Substitutions in a nanobody designed against an Aquimarina DUF4174 protein

The target was a DUF4174 domain-containing protein from Aquimarina: MKTLILLLTMLPIVSFSQDLDKHRWEDRLILVLADSYKNPKLVKQLKQFKNKSKSLEDRKLIVYQITPNSYQTGIDKNTSTKSNAVYKVYNPSNEDFKIILIGLDGSIKLKSNKVLLSTQIFDQIDQMPMRRQELRIKN

The starting nanobody, numbered sequentially like the target, was: QLQLVESGGGLVQAGGSLRLSCTASGSPNIMGWFRQGPGKEREFVAYIIVGTGSTYYADSVKGRFTISRDNAKNTLYLQMNSLKSEDTAVYYCAAARFTRPKTTGVWGKGTRVTVSS

Every structure and binding outcome described here was computed, not measured.

Round 1 made T103I in the binder's CDR3, and the variant's predicted binding surpassed that of the starting design. Thr103 had rested against target Lys60. Isoleucine kept that contact and also reached target Glu26, Leu104 and Glu134, so the larger nonpolar side chain may have helped by covering more of this surface. The T103I design became the baseline.

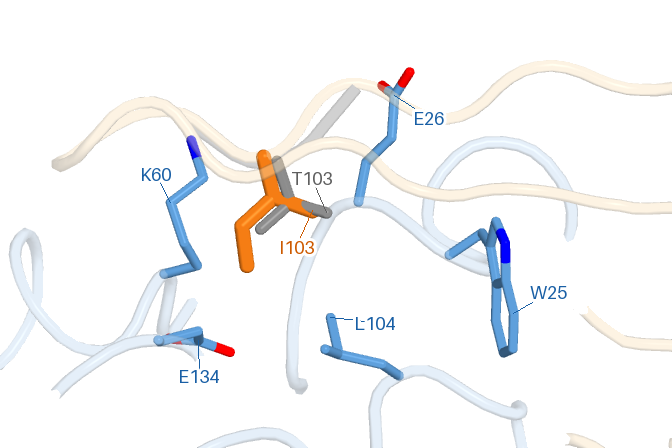
T103I near target Trp25, Glu26, Lys60, Leu104 and Glu134, with the old side chain gray, the new one orange and the target's residues blue. These views use one predicted model apiece and draw its polar contacts as dashes; the text counts only contacts that most of the models share.

Round 2 tried Y47M, at the edge of CDR2, and it was predicted to make the binder stick far less tightly. Tyr47 had lain against target Trp25 and Met130, whereas the methionine variant could not be placed reliably on the target. A flexible chain was presumably a poor replacement for a broad, rigid ring against these hydrophobic residues. Tyr47 stayed.

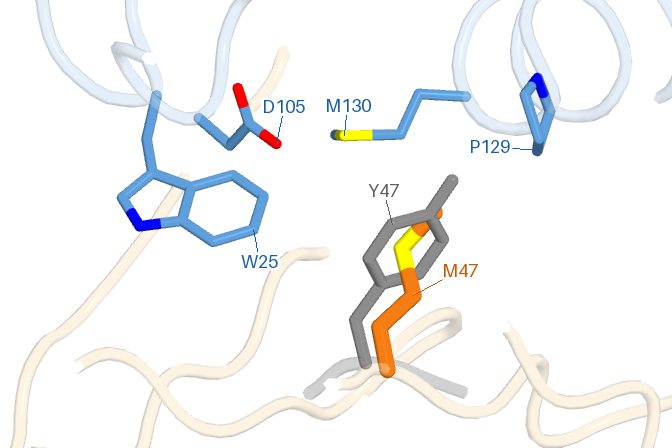
Y47M with target Trp25, Asp105, Pro129 and Met130.

Carrying the CDR3 substitution R100H in round 3, the binder was expected to attach about as firmly as the baseline. Arg100 had formed a salt bridge with target Asp58, but also sat near the positive charge of target Arg131. Histidine lay against target Lys138 instead, and binder Pro101 gained a backbone hydrogen bond to target Lys60. The new contacts and the relief of repulsion may have offset the lost salt bridge. The baseline kept arginine.

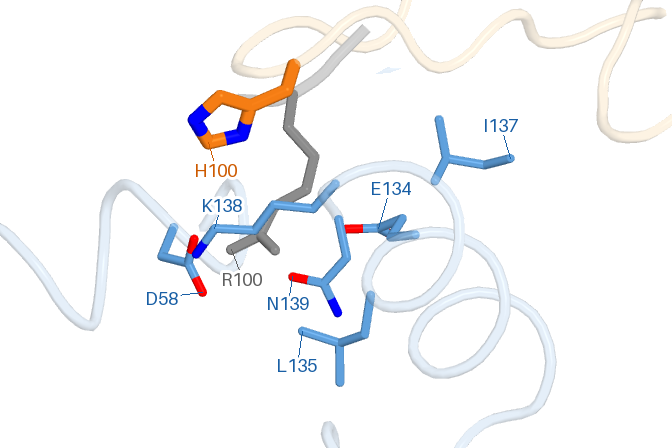
R100H with target Asp58, Glu134, Lys138 and Asn139.

Round 4 paired CDR1 and CDR3 substitutions in I30V/F98L, for a computed gain in affinity. Valine, a carbon shorter than isoleucine, preserved the contacts with target Trp25 and Met130. Phe98 had touched target Gln133, Glu134 and Ile137, while Leu98 sat against Met130 and Gln133, and binder Gly105 lost its backbone hydrogen bond to target Glu26. Leucine may have suited the nonpolar surface at Met130, but neither substitution was tested alone, so the credit belonged to the pair. Both entered the baseline.

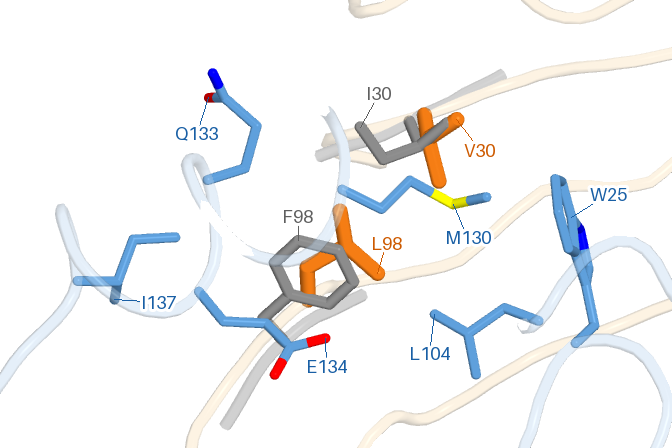
I30V/F98L with target Trp25, Met130, Gln133, Glu134 and Ile137.

In round 5, the G32M variant probably bound far less strongly than the baseline, according to the prediction. Gly32, on the strand following CDR1, had only grazed target Trp25, and with methionine there no dependable complex emerged. The absence of a side chain may have been what left room for the tryptophan. Glycine was retained.

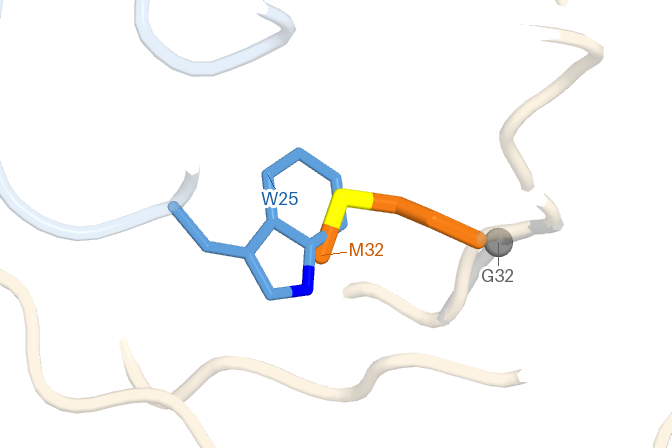
G32M beside target Trp25, with the variant laid onto the earlier design's pose.

Round 6 introduced L98P, and modelled binding trailed that of the baseline by a wide margin. Leu98 had contacted target Met130 and Gln133, and the proline variant had no trustworthy binding arrangement to compare with it. Proline has less reach and restricts the backbone, so it could have both removed packing and distorted CDR3. Leucine stayed.

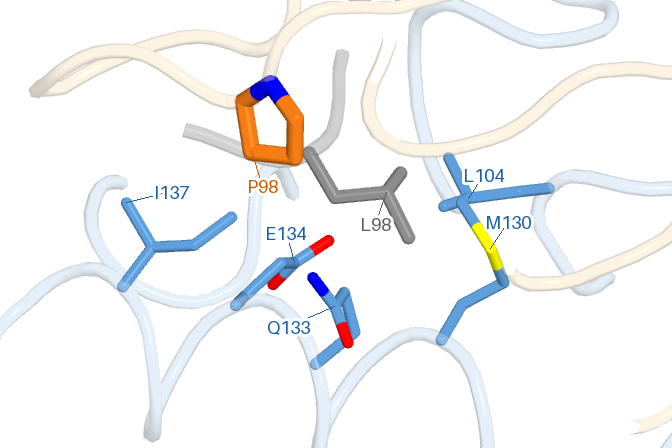
L98P with target Met130, Gln133, Glu134 and Ile137.

Round 7 tested N29F/G32I, which was predicted to loosen the binder's hold greatly. Asn29 in CDR1 had only brushed target Ile137, as Gly32 had Trp25, and the variant's position on the target was uncertain. Crowding at position 32 would agree with round 5, although the phenylalanine could also have contributed. Neither substitution was kept.

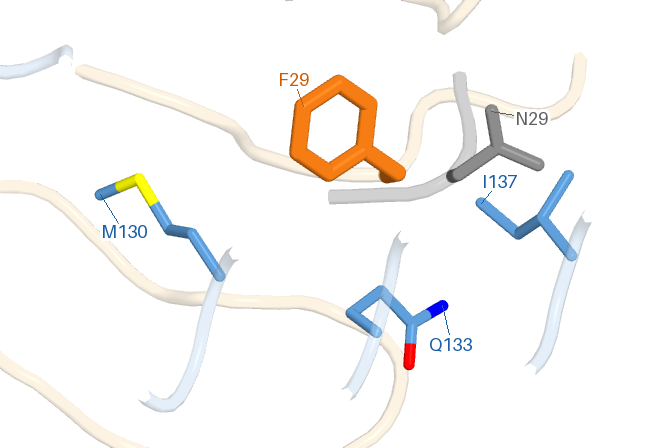
N29F with target Met130, Gln133 and Ile137.

With L98W/R100Q in round 8, the binder was expected to attach less firmly. Trp98 kept the contact with target Met130, traded Gln133 for Glu134 and Ile137, and hydrogen-bonded to Glu134. Gln100 lay against target Lys138, giving up arginine's salt bridge to Asp58, its contact with Glu134 and its repulsion from Arg131. Binder Gly105 also regained its backbone hydrogen bond to target Glu26. Since losing the salt bridge had been tolerated in round 3, the bulky tryptophan was a plausible cause, but the two effects could not be separated. The baseline stood.

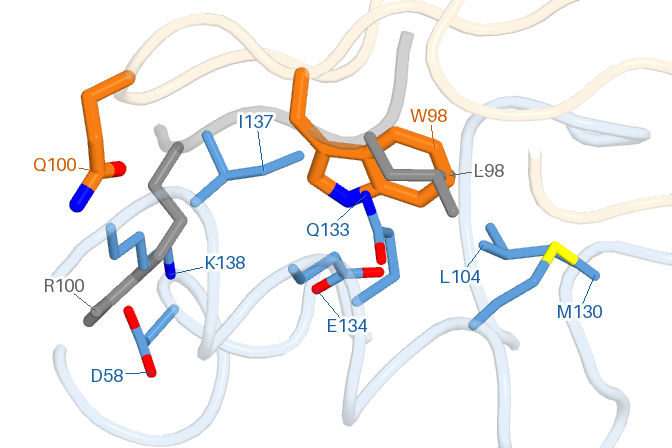
L98W/R100Q with target Asp58, Met130, Gln133, Glu134, Ile137 and Lys138.

Round 9 made Y47F, with a computed loss in affinity. Tyrosine had touched both Trp25 and Met130 of the target, but phenylalanine touched only Met130, and binder Val30 lost its own contact with that methionine. Only a hydroxyl had been removed, which suggested that it helped seat the ring and its neighbours on this patch. Tyr47 was kept.

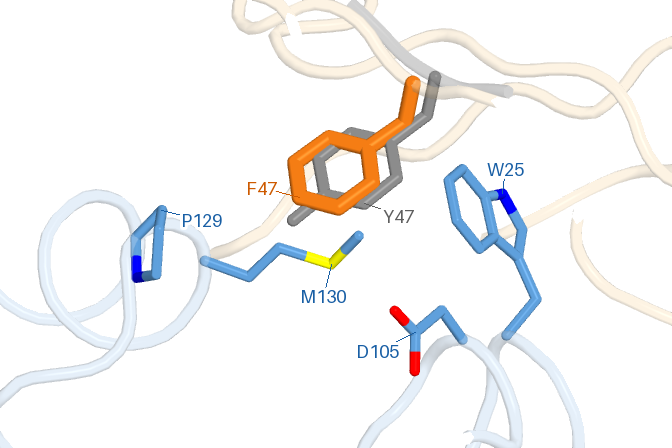
Y47F with target Trp25, Asp105, Pro129 and Met130.

The G105I variant of round 10, altered late in CDR3, was predicted to bind less strongly. Isoleucine made real contact with target Trp25 and Glu26, which glycine had only skimmed. However, binder Ala95 lost its backbone hydrogen bond to Trp25, binder Trp107 came away from the same residue, and binder Val30 left target Met130. The added bulk seemed to disturb the fit around Trp25, at a cost that a new contact between binder Thr99 and target Ile137 did not repay. Gly105 remained.

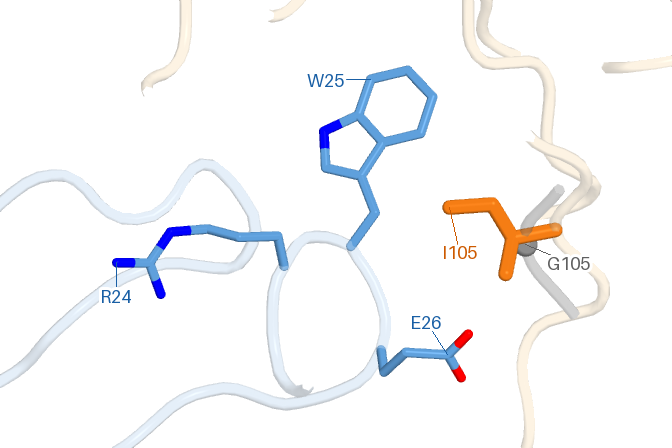
G105I with target Arg24, Trp25 and Glu26.

Round 11 placed A94Y at the base of CDR3, and predicted binding fell far behind that of the baseline. The methyl group of Ala94 had sat directly against target Trp25, and the variant yielded no credible complex. Most likely a tyrosine ring needed the space that the tryptophan occupied. Alanine stayed.

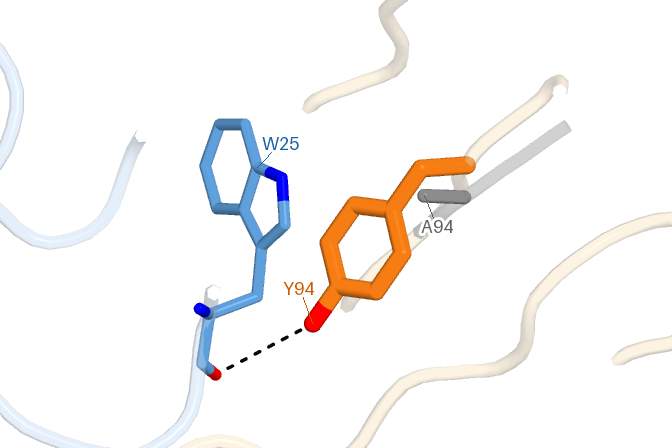
A94Y beside target Trp25.

Round 12 changed both flanks of CDR2 with Y47R/Y56L, which in the prediction made the binder stick far less tightly. Tyr47 had covered target Trp25 and Met130, and Tyr56 had leaned on target Pro129. The variant could not be positioned with any certainty. Removing both rings and bringing a charge to a nonpolar patch was a likely explanation, though the share of each substitution was unknown. Both were discarded.

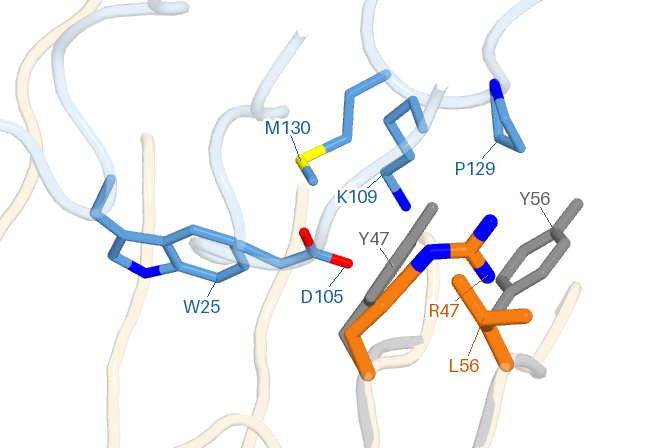
Y47R/Y56L laid onto the earlier design's pose, with target Trp25, Asp105, Lys109, Pro129 and Met130.

Carrying T99W in CDR3, the round 13 binder was expected to attach less firmly. Thr99 had made only glancing contact with target Lys60, and tryptophan did no more with target Asn139. Next door, binder Leu98 left target Met130 for Glu134 and Ile137, while binder Gly105 recovered its backbone hydrogen bond to target Glu26. The large ring apparently shifted the loop without finding a surface of its own, and it was not kept.

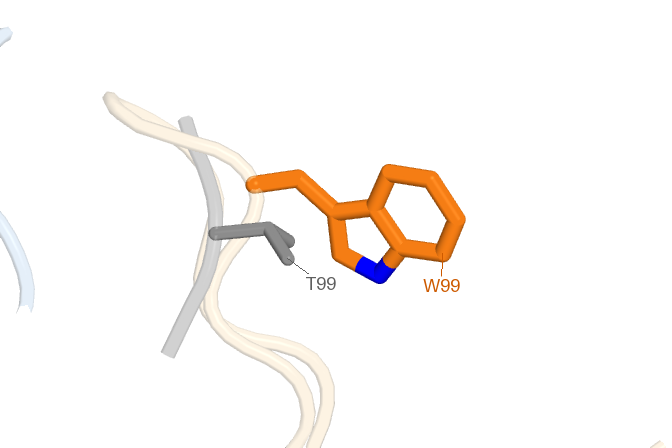
T99W, with no target residue close enough to be drawn.

Round 14 made I103S, for a computed gain in affinity. Ile103 had lain against target Lys60, Leu104 and Glu134, and serine exchanged that packing for a hydrogen bond to Lys60. A small polar group may have suited these largely charged surroundings better. Yet threonine also has a hydroxyl and had been bettered by isoleucine, so polarity alone was not the explanation. Perhaps unbranched serine could orient its hydroxyl more freely, or the round 4 substitutions had altered the setting. Ser103 joined Val30 and Leu98 in the baseline.

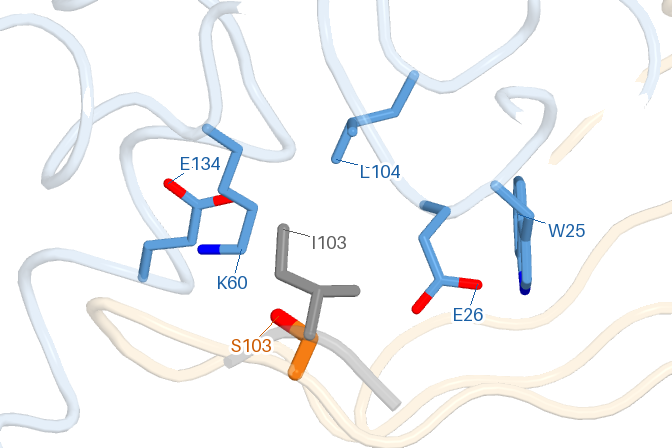
I103S with target Trp25, Glu26, Lys60, Leu104 and Glu134.

Round 15 tried G32W/G105E, and the variant was predicted to bind far less strongly. Both glycines had been at the very edge of contact with target Trp25, and no reliable placement was found once they were replaced. Larger residues had already been unfavorable at each position separately, so crowding around the tryptophan was again a reasonable inference. The baseline was unchanged.

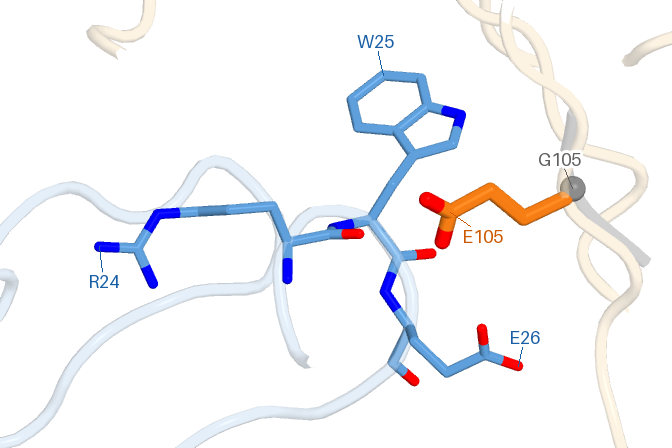
G105E laid onto the earlier design's pose, with target Arg24, Trp25 and Glu26.

Round 16 applied T99W to the Ser103 design, and modelled binding trailed that baseline by a long way. Here Thr99 had made a backbone hydrogen bond to target Lys60 and rested on Ile137. Tryptophan merely brushed target Lys60 and Glu134. Farther off, binder Glu41 lost contact with target Ser17, and binder Arg42 lost its salt bridge to target Asp21. The penalty may have exceeded that of round 13 because threonine now contributed more. Thr99 stayed.

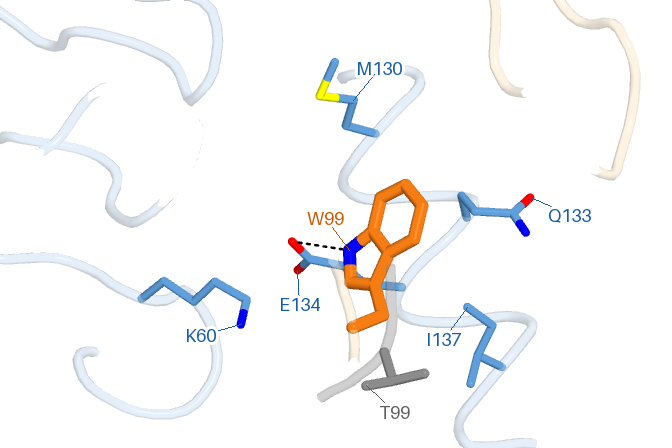
T99W with target Lys60, Met130, Gln133, Glu134 and Ile137.

Round 17 combined Y47F/I49H, which was predicted to make the binder hold far less tightly. Tyr47 had contacted target Met130, and Ile49 in CDR2 had sat against target Pro129 and Gln133. The variant gave no convincing complex. Y47F had been unfavorable alone on an earlier baseline, and a polar histidine in place of isoleucine may have compounded the loss. Neither was adopted.

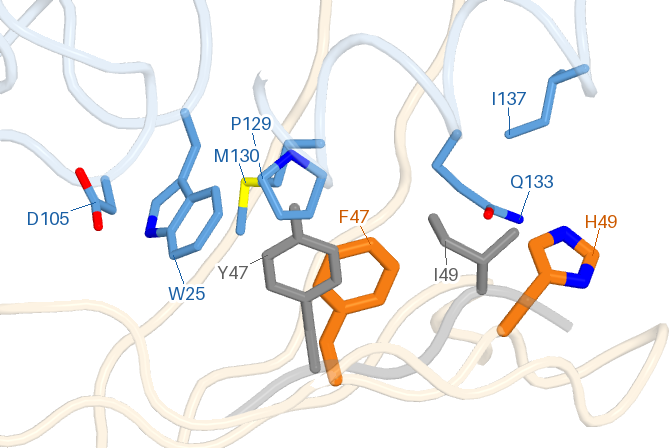
Y47F/I49H with target Trp25, Pro129, Met130 and Gln133.

The best design overall came from round 14. It differed from the start by I30V/F98L/T103S and was predicted to bind far better, in a confidently modelled complex.

Its sequence was: QLQLVESGGGLVQAGGSLRLSCTASGSPNVMGWFRQGPGKEREFVAYIIVGTGSTYYADSVKGRFTISRDNAKNTLYLQMNSLKSEDTAVYYCAAARLTRPKSTGVWGKGTRVTVSS

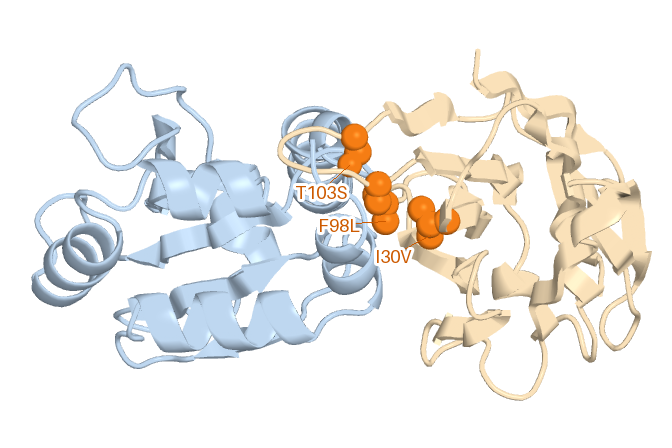
The whole final complex, with the target pale blue, the binder pale orange and the side chains that differ from the start as orange spheres.

Taken together, the predictions favored a binder that fitted closely around target Trp25 and covered the nearby helical surface at Pro129, Met130 and Gln133. Binder Val30, Phe34, Ala94, Ala96 and Trp107 surrounded the tryptophan, and the Ala95 backbone hydrogen-bonded to it. Small residues were preferred here, namely glycine at 32 and 105 and alanine at 94. Against the helix, the favored set was tyrosine at 47, hydroxyl included, with Tyr56 and the aliphatic Val30, Ile49 and Leu98.

Around that core, the predictions favored polar partners. Binder Ser103 and the backbones of Thr99 and Pro101 hydrogen-bonded to target Lys60. Binder Glu41 and Arg42, which were never varied, formed salt bridges with target Arg24 and Asp21, respectively. Binder Arg100 paired with target Asp58 but lay near the like charges of Arg131 and Lys138, and histidine had served about as well on an earlier baseline. The changes to avoid, as modelled, were added bulk around target Trp25, replacement of binder Tyr47, proline at 98 and tryptophan at 99.